# Designing a minibinder for a YbjN domain-containing protein

The target is a YbjN domain-containing protein from Oscillatoriales cyanobacteria, and the sequence used here may represent a single domain. Its binding site combines the exposed edge of a strand with neighbouring loops and helices. The binder, a 78-residue miniprotein, lays its N-terminal loop along that edge and its first helix against the target's helices.

Target sequence: MAQQSFETFVRNNCAKAGGNIAKLNHREAMLKFIMDSGIEQILYITKYDSILKFSVPSAAVFDSLDKIPHIISSILLTKNAEYKLGEWCLEKIQGKVVYSLMHNVDMNFVDSGYFVNLVSCLVSECDKFDGFLVEAEVGCANLNTLTG

Starting binder sequence: MKRFIDFSGEIAALALFAVLLARAYEEKEEKKGLSEESKKKIAEIRKEVLEAIKKGELKNYDEVEDAFMDRLREKGLL

Here is the predicted structure of the unmutated complex.
């Protein structure tokens, strides 16, 4: 069995993908990417045995599952069928529900090329979605009509 | 630093849906080749639908979609 540590794996690949390590231990990594948009995308990697869970949380936050607009979830599920890598998911983060672009893969199958391709796809697609979120916020910027 | 945007409010969710609809039709026009006039028309529709949402004239996703589709027909994009 290949025994490269998770920390070594992340250190060897993060800069190749254009990211900076903000947090790293034996099971978790937090990588930061400054996009051309000016938005900072944050990518998390969590290790479960040999499986790596990649997650890029979007800017869209909801108080609970009851607040999730099902039509938007259906649109994102349709986009999932079009992607080569990455899947929109609803993720629970600090008691909130977030649309996150995620992907699971066995660490043993990830070379540097795969890592760069996967990470680039995740952060760029999430950044594109964040752009739509900002557009929606600005488009409805009326103190009496934007509730949160 | 990325800030989070709370979309729990119904109006904000309707606005997001309108923006995503507009983007879907922009992509459709891109696949047909360049049409800056068509993209401008879609941007105008997006603005009008967002204003109607802000005013409370559109109350649900069906109404937002219908308003968008009606304006597309008016501008010859359907």
């Amino acid at each position: 069995m290949a025994q490269q540590s998770f920390e070594t794996f992340v250190r060897n690949n993060c800069a190749k993908a254009g990211g900076n390590i903000a947090k790293l231990n034996h099971r978790e990594a937090m990588l930061k990417f400054i996009m051309d948009s000016g938005i900072e995308q944050i990518l998390y990697i969590t290790k479960y045995d040999s499986i790596l869970k990649f997650s890029v949380p979007s800017a869209a936050v909801f108080d609970s599952l009851d607040k999730i607009p099902h039509i938007i979830s259906s649109i994102l599920l349709t986009k999932n069928a079009e992607y080569k890598l990455g899947e929109w998911c609803l993720e629970k983060i600090q008691g909130k529900v977030v649309y996150s672009l995620m992907h699971n893969v066995d660490m043993n199958f990830v070379d540097s090329g795969y890592f760069v391709n996967l990470v680039s796809c995740l952060v760029s697609e999430c950044d594109k979605f964040d752009g739509f979120l900002v557009e929606a916020e600005v488009g409805c910027a009326n103190l009496n009509t934007l509730t949160g | 630093m990325k800030r989070f945007i709370d979309f729990s409010g119904e109006i904000a969710a309707l606005a997001l849906f309108a923006v995503l609809l507009a983007r879907a039709y922009e992509e459709k026009e891109e696949k047909k080749g360049l049409s800056e006039e068509s993209k401008k028309k879609i941007a105008e529709i997006r603005k009008e639908v967002l204003e109607a949402i802000k005013k409370g004239e559109l109350k649900n996703y069906d109404e937002v979609e219908d308003a968008f589709m009606d304006r597309l027909r008016e501008k010859g994009l359907l």

All structures and binding effects below come from computational predictions of the complex, not from measurements. Each variant mutates the running best, initially the starting binder, and is compared with it.

## The loop beside the strand edge

The first variant is p.Phe7Val. Binder Phe7 packs against target Ala60, Phe62, Leu133 and Ala136, and makes a backbone hydrogen bond with Val61. The mutant is predicted to bind about as well, and the running best stands. Valine reaches only target Phe62 and Leu133, and binder positions 5 and 7 both lose their backbone bonds to target Val61. Small gains nearby, such as binder Ser8 meeting target Phe62, may compensate.

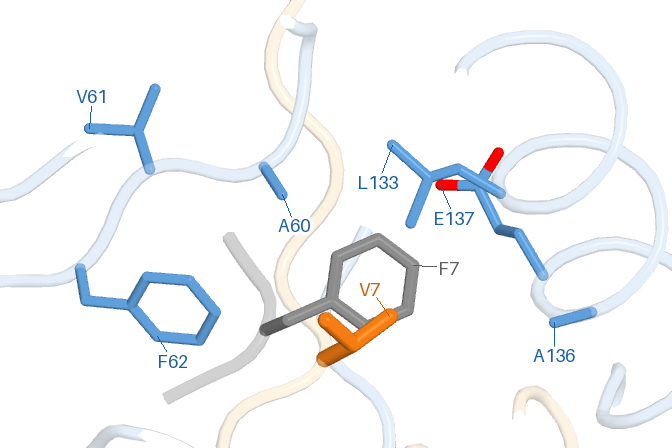
The p.Phe7Val site near target Ala60, Phe62 and Leu133, with the old side chain gray, the new one orange and target residues blue. Throughout, dashed lines are the polar contacts of just the one model drawn; the description keeps to bonds found in a majority of the models.

The mutation p.Phe7Ile replaces the same ring, with the same contacts at stake. In this model, it appears to leave binding essentially unchanged and is not kept. Isoleucine retains target Ala60 as well as Phe62 and Leu133, but the same backbone bonds disappear. This hydrophobic patch apparently does not require an aromatic partner.

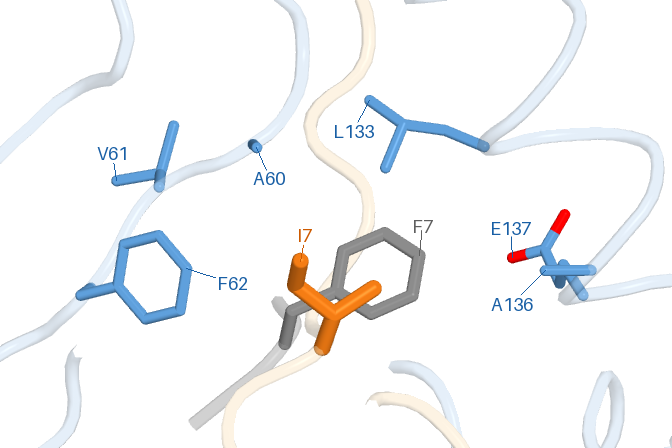
Close-up of p.Phe7Ile with target Ala60, Val61, Phe62 and Leu133.

Next, p.Asp6Gln removes a negative charge that lies close to another, target Asp63. The predicted result is a setback, and Asp6 stays. Glutamine does hydrogen-bond to Asp63, but binder Ser8 loses its bond to that residue's backbone, while binder Ile5 and Phe7 lose packing on target Ala59 and Ala136, respectively. Relieving a repulsion may cost more than it returns if the surrounding loop shifts.

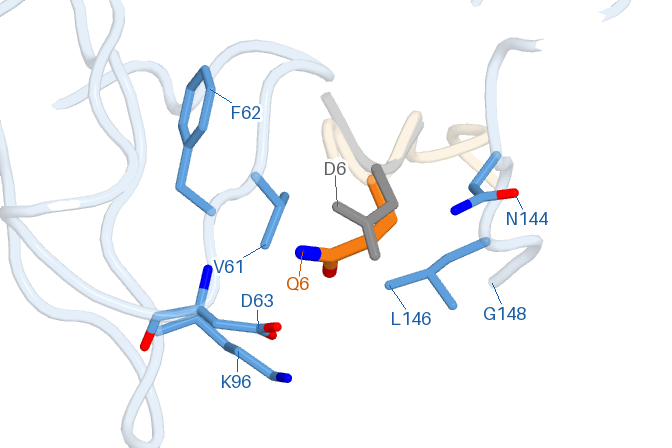
The p.Asp6Gln site beside target Val61, Phe62 and Asp63.

## The face of the first helix

In p.Leu16Met, the residue replaced sits in the binder's first helix and touches target Ile72, Leu133 and Ala136. The mutation has no appreciable effect on predicted binding and is set aside. Methionine keeps Ile72 and Leu133 but not Ala136. Its similar size and hydrophobicity probably make it an adequate substitute.

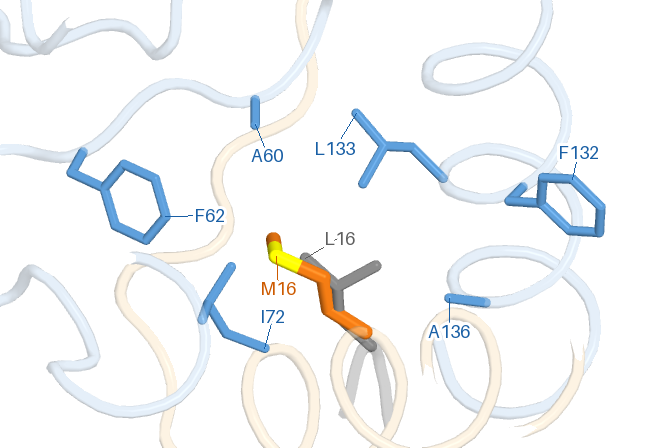
Close-up of p.Leu16Met among target Ile72, Leu133 and Ala136.

One turn along, p.Leu20Gly removes a side chain that rests on target Ile72 and Phe132. This yields a binder expected to grip far less firmly than the running best. Glycine only grazes target Ile72, Ile75 and Phe132, and contacts rearrange further back along the binder. The likely costs are an unfilled hydrophobic space and a less stable helix, since glycine favors backbone flexibility.

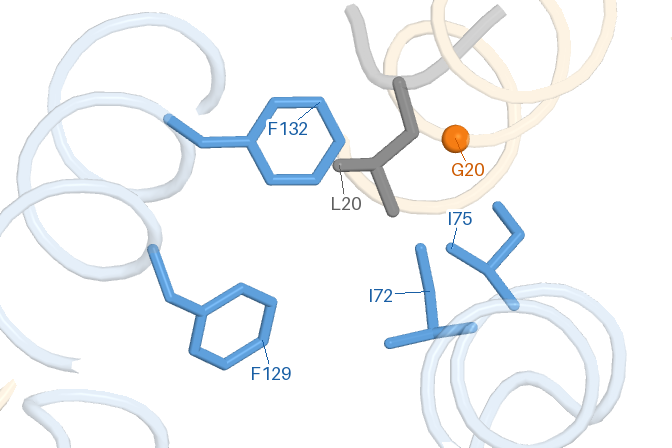
The p.Leu20Gly site facing target Ile72, Ile75, Phe129 and Phe132.

The variant p.Val19Leu enlarges a binder residue lying against target Phe132, Glu135 and Ala136. The model indicates impaired binding, so Val19 remains. Leucine touches the same partners, while binder Leu16 trades target Ala136 for Phe129. The extra bulk may nudge the helix, although the contacts give no firm explanation.

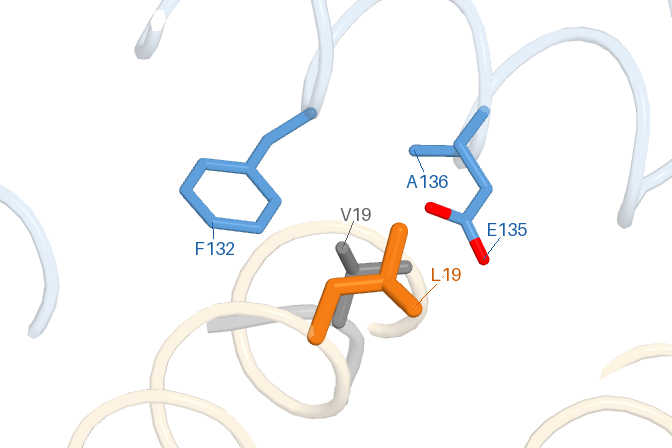
Close-up of p.Val19Leu with target Phe132, Glu135 and Ala136.

## The N-terminal loop and the neighbouring helix

The mutation p.Phe4Tyr adds a hydroxyl to a binder ring that packs on target Ser58, Ala59 and Val61. It is predicted to make the binder bind better, and this variant becomes the running best. Tyrosine keeps the same partners without any evident new hydrogen bond, and binder Leu16 loses target Ala136. A polar tip could suit a partly exposed ring, but the contacts do not account for the gain.

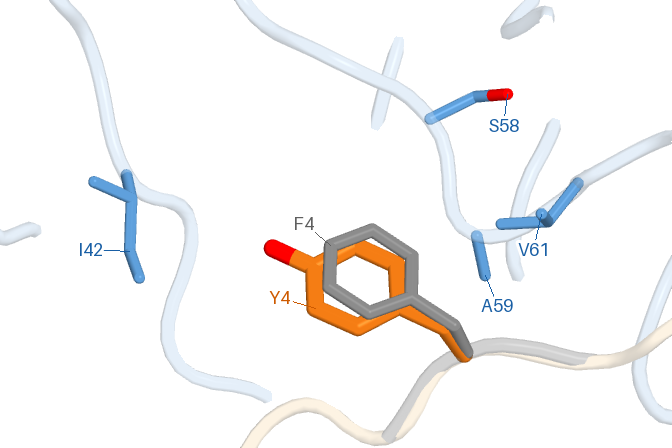
The p.Phe4Tyr site alongside target Ser58, Ala59 and Val61.

In the first helix, p.Ala13Ser alters a methyl group that sits against target Pro69. In this model, it appears to leave the binder worse at binding and is discarded. Serine makes only glancing contact with target Pro69 and Ile72. Its hydroxyl is probably a poor match for these nonpolar neighbours, and serine also favors helices less than alanine does.

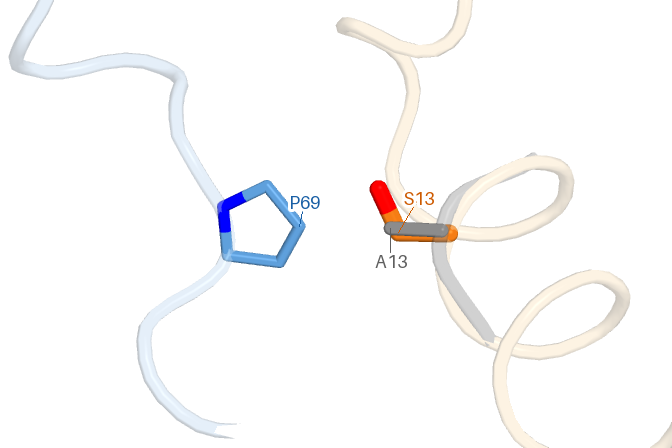
Close-up of p.Ala13Ser next to target Pro69.

The charge reversal p.Lys2Glu affects a well-connected binder residue. Lys2 forms a salt bridge with target Asp130, hydrogen-bonds to Gln41 and the backbone of Pro57, and packs on Ile39, Ser58 and Ala59. The predicted outcome is a severe setback, and lysine stays. Glutamate holds no lasting contact, and the bridge from binder Arg3 to target Glu137 also disappears. A carboxylate cannot donate lysine's hydrogen bonds and would be repelled by Asp130, which plausibly loosens this end of the loop.

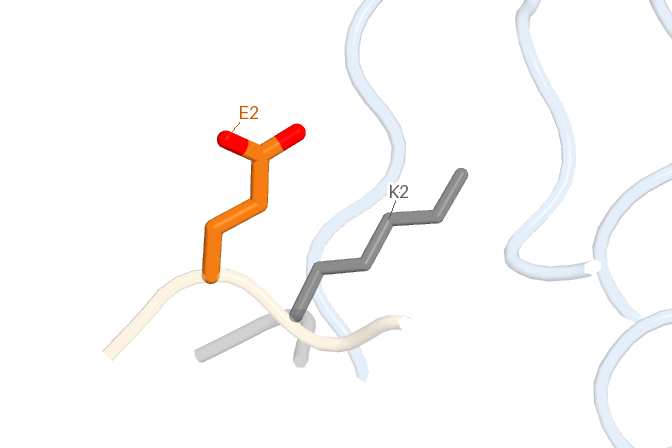
The p.Lys2Glu site, with the old binder laid onto the new pose and no target residue near enough to draw.

With p.Ile5Val, the binder loses one carbon from a residue that packs on target Leu133, Val134 and Glu137 and pairs through its backbone with Ala59 and Val61. The mutation weakens predicted binding and is not retained. Valine preserves the backbone bonds but packs only on Glu137. This suggests that the position needs enough reach to meet the target helix.

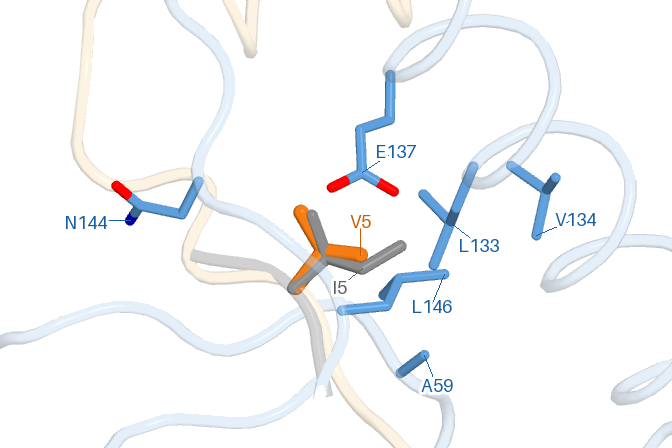
Close-up of p.Ile5Val with target Ala59, Leu133, Val134 and Glu137.

The variant p.Arg3Glu reverses the binder charge that pairs with target Glu137. Compared with the running best, it is expected to grip less firmly, so arginine stays. The salt bridge is gone, and glutamate merely brushes target Ala59. Replacing an attraction with a possible repulsion is the likely cause.

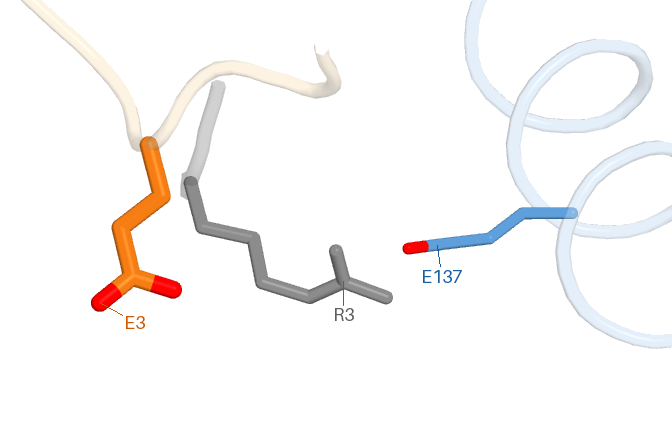
The p.Arg3Glu site and target Glu137.

## The helix-to-helix contact

The mutation p.Leu16Gln introduces an amide where binder Leu16 now packs on target Ile72 and Leu133. The model points to greatly impaired binding, and the variant is dropped. The binder cannot be placed reliably, so its new contacts are unknown. Because the similarly sized methionine is tolerated, burying a polar group is the probable difficulty.

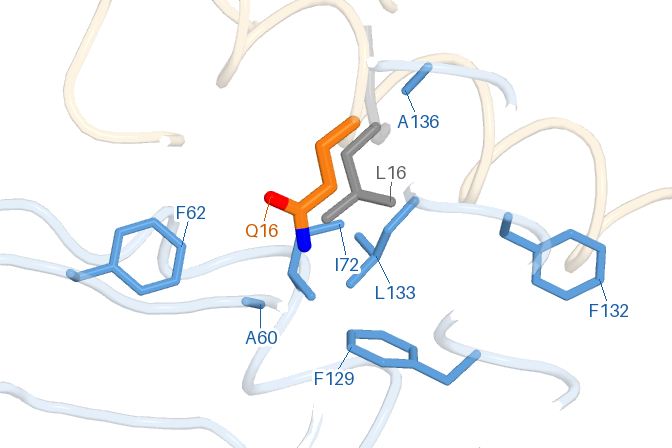
Close-up of p.Leu16Gln with target Ile72, Phe129, Phe132 and Leu133.

In p.Leu20Trp, a double ring replaces a binder leucine nestled among target Ile72, Ile75, Phe129 and Phe132. This is predicted to make binding much worse, and Leu20 remains. Again, no trustworthy arrangement of the complex emerges. Together with the glycine variant, this suggests a space that needs filling but cannot accommodate tryptophan.

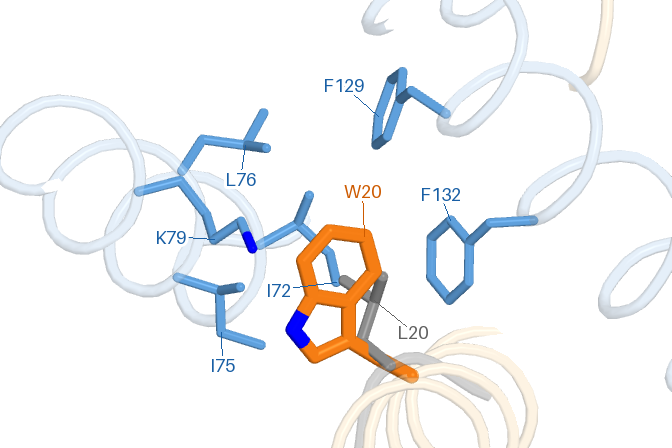
The p.Leu20Trp site among target Ile72, Ile75, Phe129 and Phe132.

The variant p.Ala15Leu enlarges a binder residue that faces target Ala136. In this model, it appears to leave the binder far worse at binding and is not kept. Leucine touches target Ala136 and Gly139, while Lys54 in the binder's second helix loses target Cys140. The helices probably approach too closely here for a large side chain, so an added contact can reflect crowding.

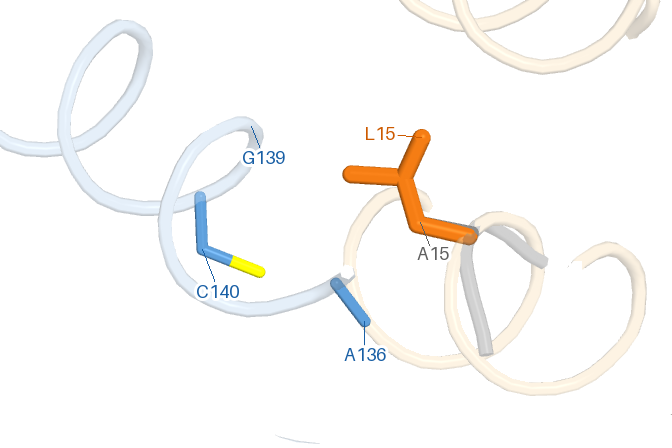
Close-up of p.Ala15Leu against target Ala136, Gly139 and Cys140.

## The patch between strand and helix

The mutation p.Phe7Met replaces the binder ring that touches target Ala60, Phe62, Leu133 and Ala136, at a position whose backbone bonds to Val61. The predicted result is an improvement, and methionine joins Tyr4 in the running best. It keeps all those partners except Ala136, and binder Leu16 and Leu50 gain target Phe129 and Gly139, respectively. Unlike valine and isoleucine, tested before Tyr4 was present, methionine preserves the backbone pairing. Its flexible, unbranched chain may fit the patch without displacing the loop.

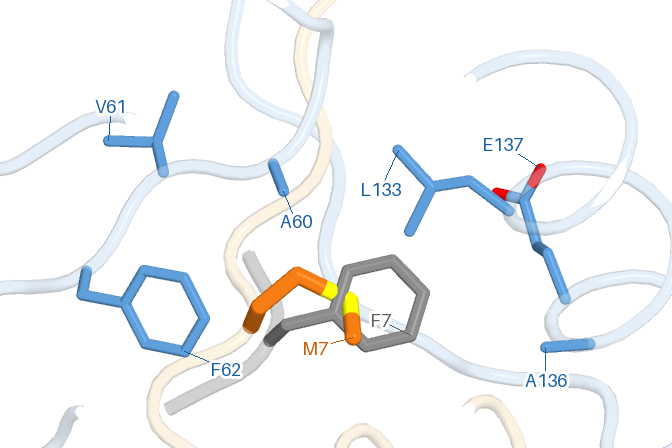
The p.Phe7Met site with target Ala60, Val61, Phe62 and Leu133.

In p.Ile5Phe, the residue replaced now packs only on target Leu133, while its backbone still pairs with Ala59 and Val61. The mutation improves predicted binding and is carried forward. Phenylalanine keeps the backbone bonds and packs on target Ala59, Leu133, Glu137, Leu143 and Thr145. The ring likely fills space extending toward the target's C-terminal tail, consistent with the poorer showing of the smaller valine.

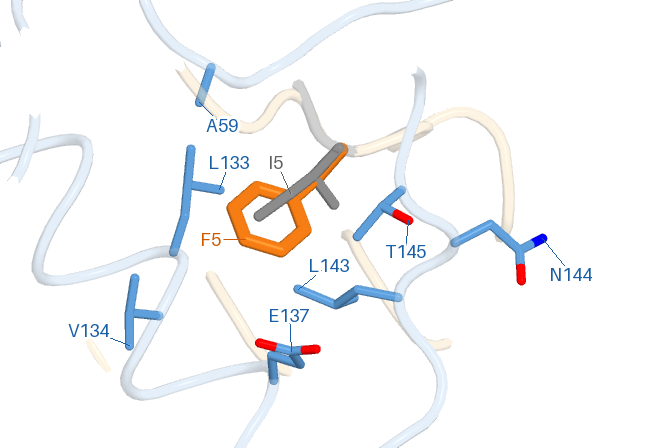
Close-up of p.Ile5Phe with target Ala59, Leu133, Glu137, Leu143 and Thr145.

## The assembled interface

The best design overall is p.Phe4Tyr/p.Ile5Phe/p.Phe7Met, which is predicted to bind far better than the starting binder, with a confidently modelled interface.

Final binder sequence: MKRYFDMSGEIAALALFAVLLARAYEEKEEKKGLSEESKKKIAEIRKEVLEAIKKGELKNYDEVEDAFMDRLREKGLL

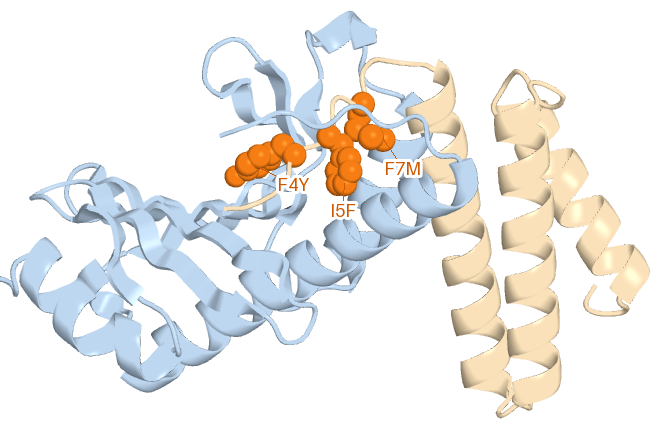
The whole final complex, with the target pale blue, the binder pale orange and the side chains that differ from the start shown as orange spheres.

The predictions favor a binder loop that pairs its backbone with target Ala59 and Val61 and, in the final model, with Asn144 and Leu146 of the tail. The preferred side chains on this loop are tyrosine at position 4, a large hydrophobic ring at 5 and flexible methionine at 7. Positive charges at binder positions 2 and 3 complement target Asp130 and Glu137, and aspartate at 6 fares better than glutamine despite nearby target Asp63.

Along the first helix, the predictions favor alanine at binder positions 13 and 15, compact valine at 19, and medium-sized hydrophobic residues at 16 and 20, facing the target surface around Ile72, Phe132 and Leu133. They disfavor acidic residues at 2 and 3, a shorter side chain at 5, polar groups at 13 and 16, extra bulk at 15 and 19, and either extreme of size at 20.